Interviewer: The target is a sigma-70 family RNA polymerase sigma factor from Salicibibacter, possibly one domain of it.

Target sequence: MNQGKMEQLKKKCPRIALFFDNNPKLAEQRIFQSFLEDDENLRIFIQAICVPGTHAFRKLDEAFKNHYANVQFTQYLSKTLYWTSVQYDQHHREHRNHQRLTMDNLYDHPSNDMPNLITETNDLGTWSDDVALTNALRQLTDKQQTVITERYGYERTNNEIARLLNVSPQAVSRTHLHALKRLRSLLKKEVEK

Starting minibinder: MIKMSKKNRFKLRLALELLAEQGNIEAAEDVADRVAEFFGDDEDSEDGYSVRDFLKSFFKRYR

In silico complex, binder last:
């Protein structure tokens, strides 16, 4: 939270300024700062401080517990995904030192089955606040980003995506497989930086 | 009471598929066990899309 936003927050009511005067260490904690960056959580916080009551306090407590659990889970998933990718490649690299290169060549043809899908709605910031994951996702083709977003953001099946994009389910499946393999390679590069 | 965010649902589903593509089903099962530790059991049933039901369907493919 920047200082300009903090100053506007203190103008909402005198109790907010008093709250931060009485809790200076809390304002410095990243978990609290990130909690207030969500507009709904900010609204809940303002209401609980400026118009206090049992319901408002419980709503604030529930909102913060929810935020805290999600932040911890985000950190867990990032650690798990990146470390597992490194360990898997090391194990398989020792097992197959001369045959790994032909897979990149095999994927040139399946990409041609899908039309070039232009969508300005591939807002990766909606679906990921992990910088490394977002950077890797941005390096996918537009077709691949669309399939990943529809599959994992909007939670659609390959059949539903095929109907939405007017392509065969097999074309969606091939694009999905290529997207996963490329994403894994890109995530490995992010870990090795 | 604790709900998994949209961003974590996206990341969870993507992470599980990447682990399964690698053949690392044990790691995928470890991730699924952690969902209950962070979010509990009963929050998933409120929004019509259950993370628990997704996990059951996901692992059914691997038995």
């Amino acid at each position: 939270m920047n200082q300009g936003k903090m100053e506007q927050l203190k103008k909402k009511c005198p109790r907010i300024a008093l709250f931060f005067d009485n809790n200076p260490k809390l304002a410095e904690q990243r978990i609290f700062q990130s909690f207030l960056e969500d507009d709904e959580n900010l609204r809940i916080f303002i209401q609980a401080i400026c118009v206090p009551g049992t319901h408002a306090f419980r709503k604030l407590d529930e909102a913060f517990k929810n935020h805290y659990a999600n932040v911890q889970f985000t950190q867990y998933l990032s650690k798990t995904l990146y470390w597992t990718s490194v360990q898997y490649d090391q194990h398989h690299r020792e097992h197959r030192n001369h045959q790994r290169l032909t897979m990149d060549n095999l994927y040139d043809h399946p990409s041609n089955d899908m039309p070039n899908l232009i969508t300005e709605t591939n807002d990766l910031g909606t679906w990921s606040d992990d910088v490394a994951l977002t950077n890797a996702l941005r390096q996918l083709t537009d077709k691949q980003q669309t399939v990943i977003t529809e599959r994992y953001g909007y939670e659609r099946t390959n059949n539903e995506i095929a109907r939405l994009l007017n392509v065969s389910p097999q074309a969606v499946s091939r694009t999905h497989l290529h997207a996963l393999k490329r994403l894994r390679s890109l995530l490995k590069k992010e870990v090795e930086k | 009471m604790i709900k998994m965010s949209k961003k974590n649902r996206f990341k969870l589903r993507l992470a599980l598929e990447l682990l399964a593509e690698q053949g690392n089903i044990e790691a995928a099962e470890d991730v699924a066990d952690r969902v209950a530790e962070f979010f509990g059991d009963d929050e998933d049933s409120e929004d019509g899309y259950s993370v628990r039901d997704f996990l059951k369907s996901f692992f059914k493919r691997y038995r």

Designer: All structures and effects here are computed, by comparing predicted interfaces, rather than measured.

Interviewer: What does V31I do to the binder?

Designer: Predicted affinity is essentially unchanged. V31, in helix 2, only grazes target Y76, L77 and T80, and the longer isoleucine packs against them. The closer fit brings no clear gain, so the starting design remains the running best.

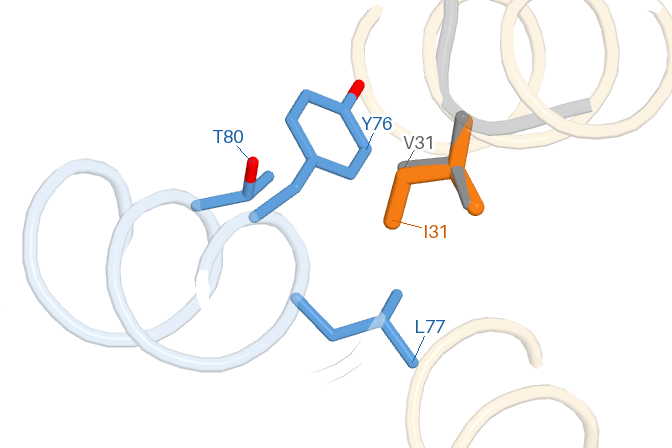
V31I beside target Y76, L77 and T80, with the old side chain gray, the new one orange and target residues blue. Here and below, any dashes link polar atoms that lie close in one sampled model; the text follows the consensus of the predictions, so the two can differ.

Interviewer: And N8I+R13D+E17Q+E21K, in helix 1?

Designer: That variant is a far poorer predicted binder, with no reliable placement on the target. N8 hydrogen-bonds to target N70 and T74, which isoleucine's side chain cannot do. E17 and E21 give up the negative charges that pair with target R151 and R184. Any of these losses could contribute.

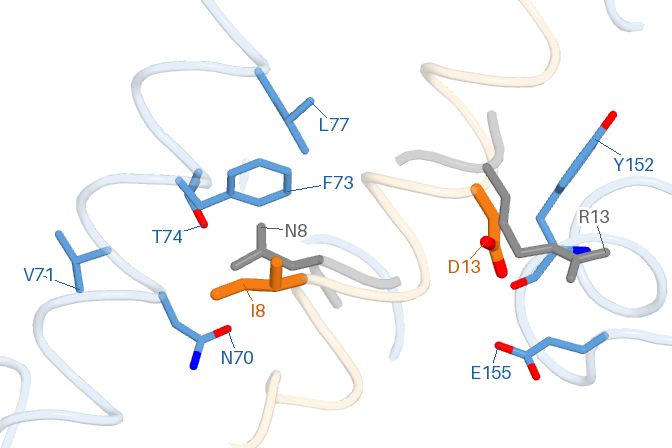
N8I and R13D overlaid on the earlier pose, near target N70, T74, Y152 and E155.

Interviewer: What about R13Y alone?

Designer: It is expected to leave affinity about the same. Tyrosine keeps the packing on target Y152 and E155 and removes a positive charge near target R151, though binder K6 and K7 lose some packing elsewhere. Arginine seems dispensable here, but the running best retains it.

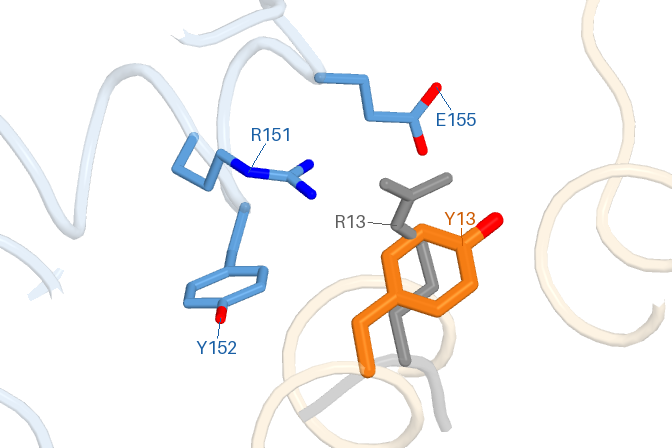
R13Y with target R151, Y152 and E155.

Interviewer: How does N8R+F10W+R13F+E21T fare?

Designer: It is expected to reduce affinity sharply, and its position becomes uncertain. Binder F10 nestles among target W127, L137, I148, Y152 and G153, where tryptophan may be too bulky. N8's short polar side chain and E21's charge disappear too, so the cause is unresolved.

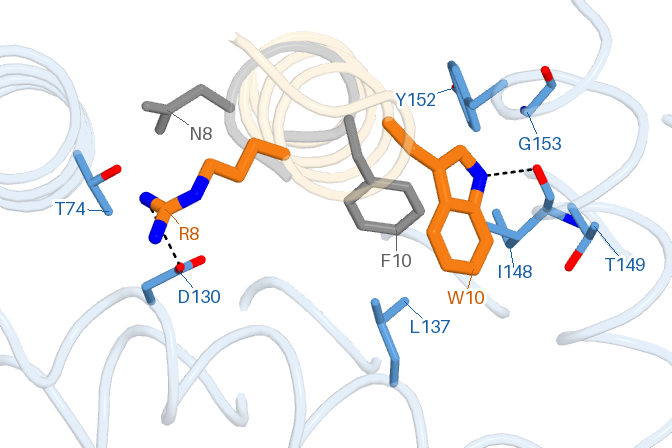
F10W and N8R near target T74, L137, I148 and Y152.

Interviewer: Take K7S+L12R+E21Q+Q22Y.

Designer: This is a much poorer predicted binder, without a dependable pose. Serine lacks K7's reach toward target T126, W127 and D129, and glutamine cannot keep E21's salt bridge. L12R also puts a charge where leucine meets target L77, plausibly a poor match.

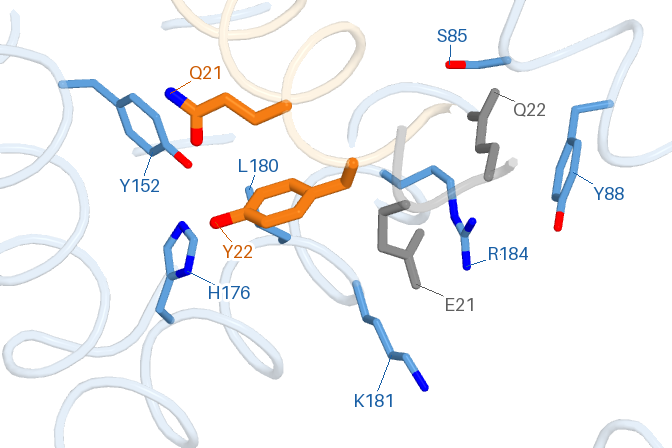
Q22Y and E21Q overlaid on the earlier pose, near target Y88, K181 and R184.

Interviewer: What happens with K7R+F10M+E21S+Q22L?

Designer: Expected affinity falls. R7 finds no lasting partner, and M10 keeps target Y152 and G153 but loses W127, L137 and I148, suggesting that methionine fills this pocket less well than a ring. S21 loses the salt bridge to target R184. L22 adds packing on target T84 but drops the backbone hydrogen bond to Y88.

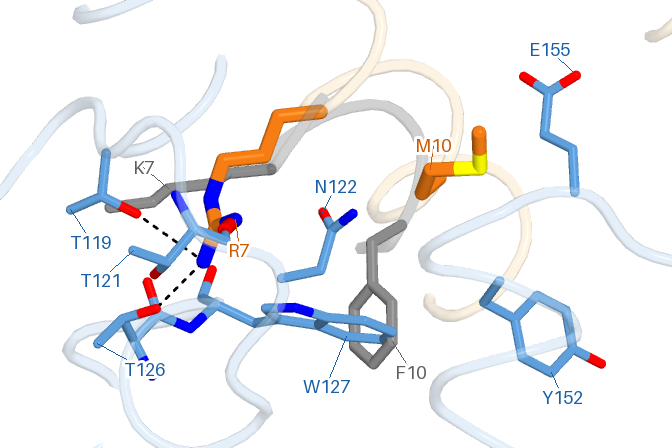
F10M and K7R near target T126, W127 and Y152.

Interviewer: And L14I+L18P+L19Y+D30E?

Designer: The variant is a far poorer predicted binder and cannot be placed with confidence. The three leucines form a nonpolar stretch of helix 1, with L14 on target Y152 and L183, L18 on L180, and L19 on T84. Proline tends to break helices, making L18P a suspect, though it isn't isolated.

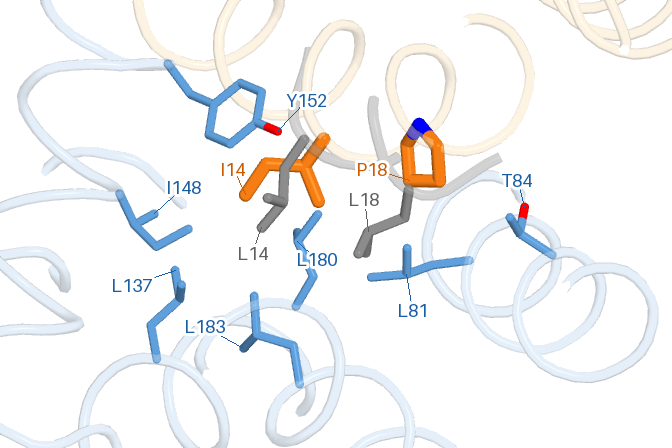
L14I and L18P near target Y152, L180 and L183.

Interviewer: What does E17D do?

Designer: It is expected to enhance affinity. Aspartate keeps the salt bridge to target R151 and the packing on Y152, while adding a hydrogen bond to Y152 and contact with L180. The shorter side chain probably positions its carboxylate to serve both arginine and tyrosine. This becomes the running best.

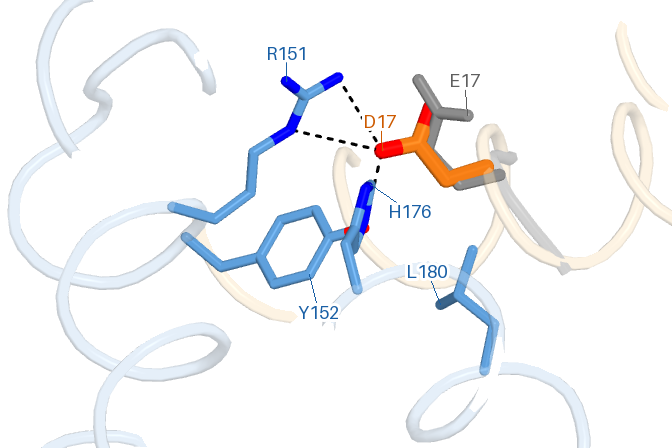
E17D with target R151, Y152, H176 and L180.

Interviewer: On that background, what about N8W+F10L+K11N+Q22N?

Designer: Predicted affinity drops steeply, and no trustworthy pose emerges. Tryptophan replaces N8's hydrogen-bonding amide with a large ring, and leucine offers the pocket less surface than F10. Asparagine cannot reproduce K11's salt bridge to target D130 and probably packs less well on L77. These effects can't be separated.

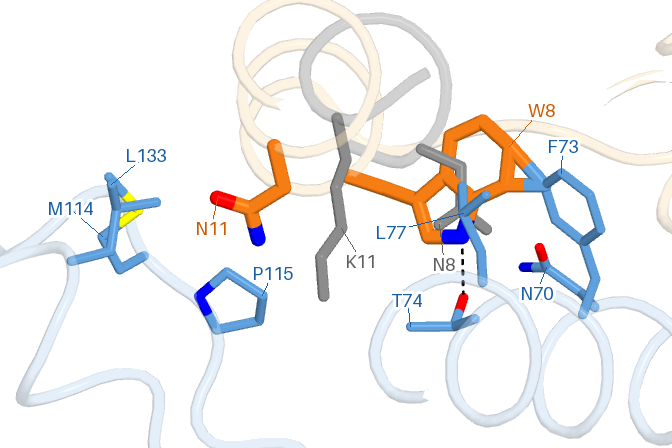
K11N and N8W near target N70, T74, L77 and L133.

Interviewer: How about M1Y+R13K+L18F+E21P?

Designer: It is a poorer predicted binder, even though F18 spreads across target L81, L180, L183, R184 and L187. P21 loses the salt bridge to target R184 and may distort helix 1, while binder D17 loses its bridge to target R151. Those losses may outweigh the added packing.

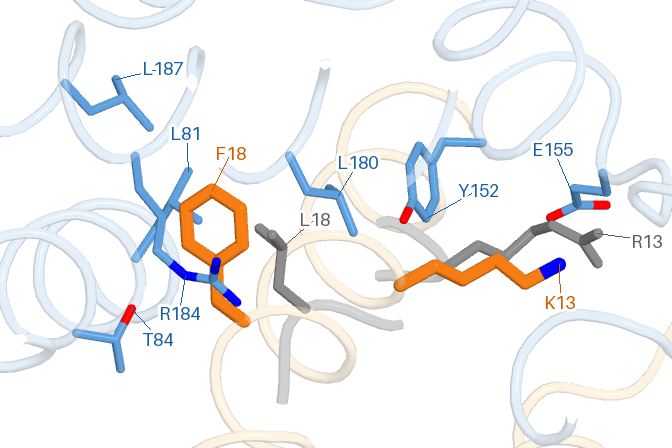
L18F and R13K near target L81, Y152, L180 and L187.

Interviewer: And M1S+L12F+R34K+V35A?

Designer: No real change in affinity is expected. F12 and K34 both gain contact with target F73, and the smaller A35 still reaches it, while binder F38 trades target Y76 for A69. This aromatic patch seems to accept several packing arrangements. The E17D design stays the running best.

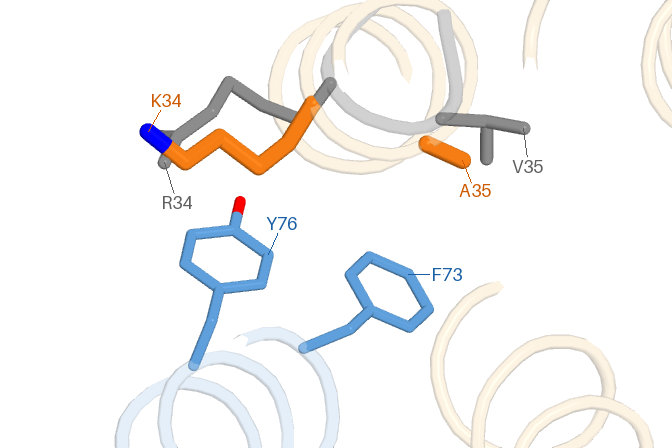
R34K and V35A with target F73 and Y76.

Interviewer: What comes of K3F+R13E+E21M+Q22H?

Designer: Together they are expected to reduce affinity. F3 keeps the hydrogen bonds to target N66 and N70, which use the binder's backbone. E13 pairs with target R151 but sits near the similarly charged E155, whose bridge to binder R9 disappears. H22 hydrogen-bonds to target R184, but M21 cannot form a salt bridge there. The electrostatic exchange may be unfavorable overall.

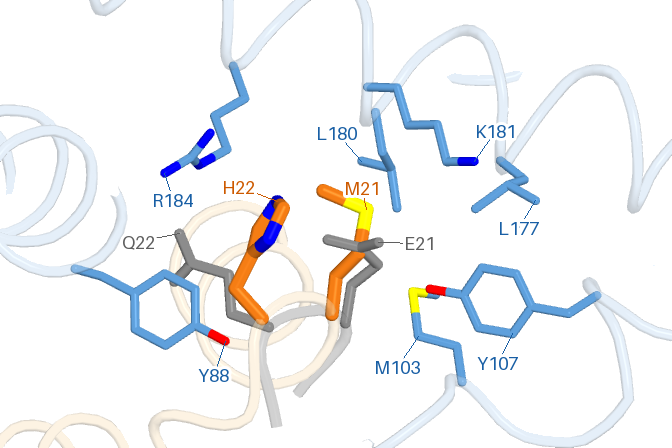
E21M and Q22H near target Y88, K181 and R184.

Interviewer: Consider K3Q+L19A+G23Q+V35I.

Designer: That is a much poorer predicted binder, with no settled position. Alanine shortens the side chain that rests on target T84, and replacing G23 could strain the loop after helix 1, since glycine allows unusual backbone angles. The earlier contacts alone don't explain so large a drop.

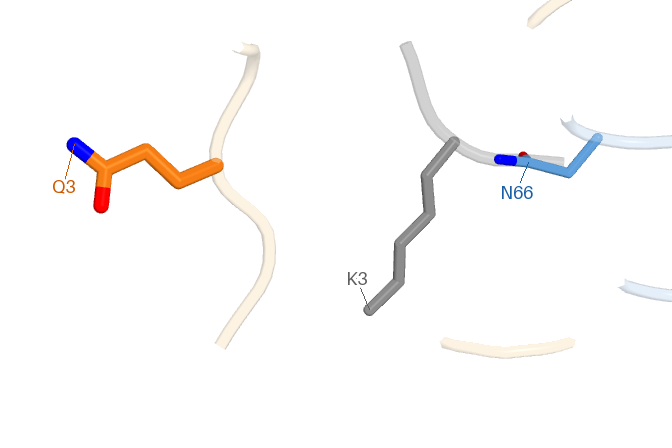
K3Q overlaid on the earlier pose, beside target N66.

Interviewer: What about I2L+K11L+L18M+Q22R?

Designer: This variant is a better predicted binder. L11 gives up lysine's hydrogen bond to target S78 and salt bridge to D130, and packs on T74 and L77, which may suit a nonpolar side chain. Flexible M18 trades target L180 for L81, which binder L14 now touches too. R22 hydrogen-bonds to the backbone of target Q87, despite lying near positive R184. L2 keeps target N66 but loses A69. No single mutation can take the credit, and all four enter the running best.

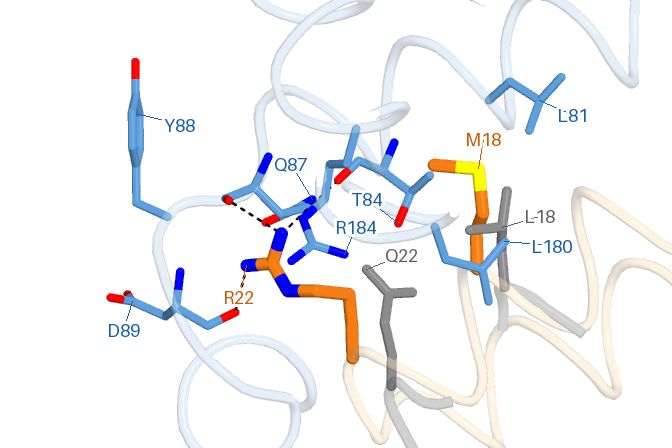
Q22R and L18M near target L81, Q87, Y88 and R184.

Interviewer: From there, how does L11M+R13I+L14Y+A15K do?

Designer: It is expected to reduce affinity greatly, and the binder shifts. M11 keeps leucine's partners, but Y14 leaves target L81, Y152 and L183 for L133 and L187. K15 brings a long, charged side chain against target L77 and L81. Crowding may displace helix 1, and binder K7 loses its salt bridge to target D129.

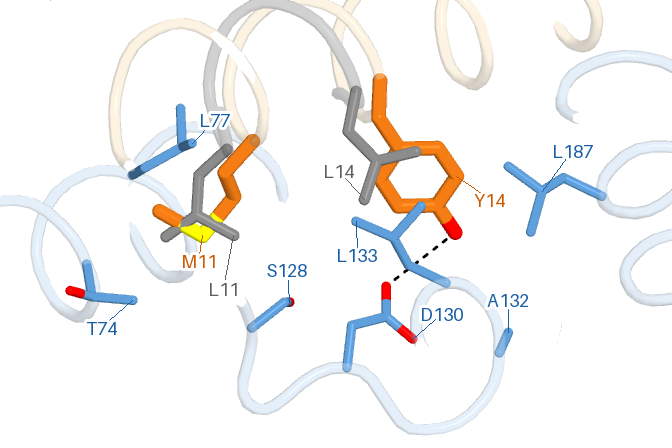
L14Y and L11M near target T74, L77, L133 and L187, with the old binder overlaid on the new pose.

Interviewer: And A15R+E21S+N24A+Y49W?

Designer: The result is a far poorer predicted binder, again repositioned. R15 puts bulk and charge against target L81, where alanine may fit more easily, and S21 loses the bridge to target R184. A24 gains packing on target Y88 and W49 a hydrogen bond to E155, but binder K7 and F10 both pull away from target W127.

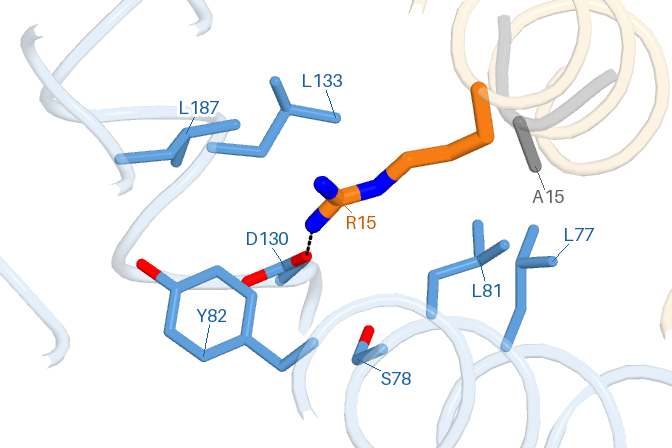
A15R near target L77, S78, L81 and Y82.

Interviewer: What does D30E do alone?

Designer: Predicted affinity holds about level. Either acid at this helix 2 position merely brushes target Y76, so the extra length apparently offers little. The running best keeps D30.

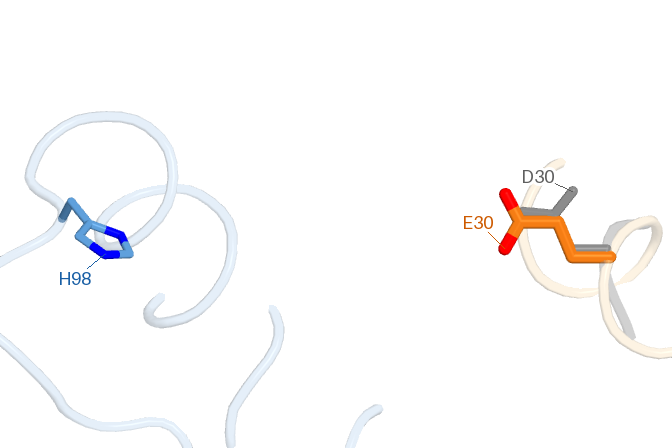
D30E with target H98.

Interviewer: And I25E?

Designer: It is expected to reduce affinity substantially. Neither residue makes lasting contact with the target, and binder F38's lost packing on target Y76 hardly explains the size of the effect. Perhaps isoleucine supports the binder's fold at helix 2 in a way a charged residue cannot.

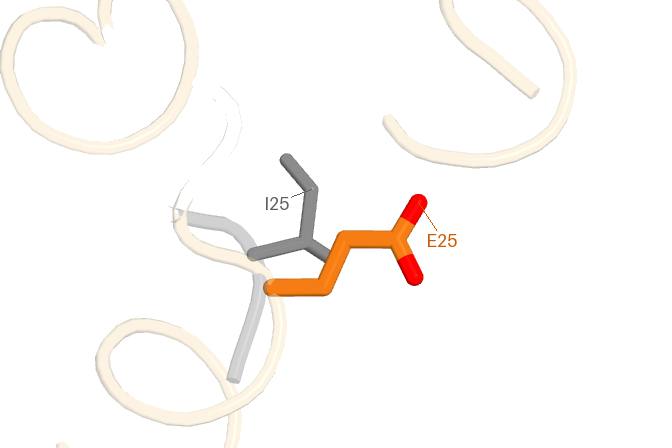
I25E, with no target residue close enough to be drawn.

Interviewer: Which design is best overall?

Designer: The one carrying I2L+K11L+E17D+L18M+Q22R. It is a far better predicted binder than the start, with a confidently modelled interface.

Final sequence: MLKMSKKNRFLLRLALDMLAERGNIEAAEDVADRVAEFFGDDEDSEDGYSVRDFLKSFFKRYR

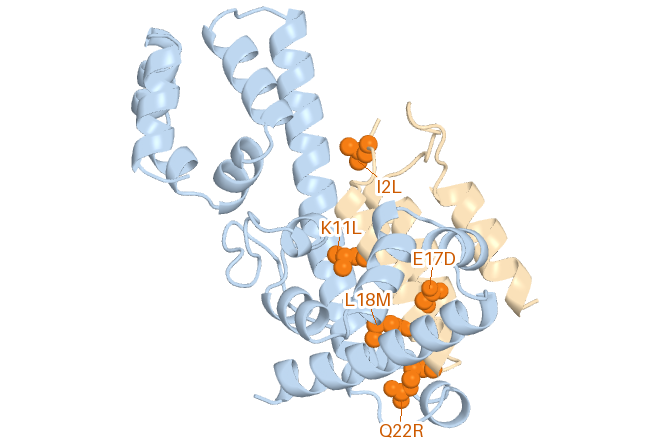
The final complex, with the target pale blue, the binder pale orange and side chains that differ from the start as orange spheres.

Interviewer: What does this target want from a binder?

Designer: The predictions favor a helix with a nonpolar face: F10 in the pocket around target W127, I148 and Y152, then L11, L12, L14, a small A15, M18 and L19 along the surface that includes target L77, L81 and T84. In helix 2, V35, F38 and F39 cover target F73, with some room for variation.

Polar partners surround that face. Binder N8 hydrogen-bonds to target N70 and T74, K7 and R9 pair with target D129 and E155, and R22 reaches the backbone of target Q87. The acids D17 and E21 meet target R151 and R184. Aspartate at 17 is the only gain traced to a single mutation.

The predictions argue against an acid at binder position 25. Less certainly, because these mutations come in groups, they disfavor replacing N8, F10 or E21, putting proline in helix 1, and placing large charged side chains at 15.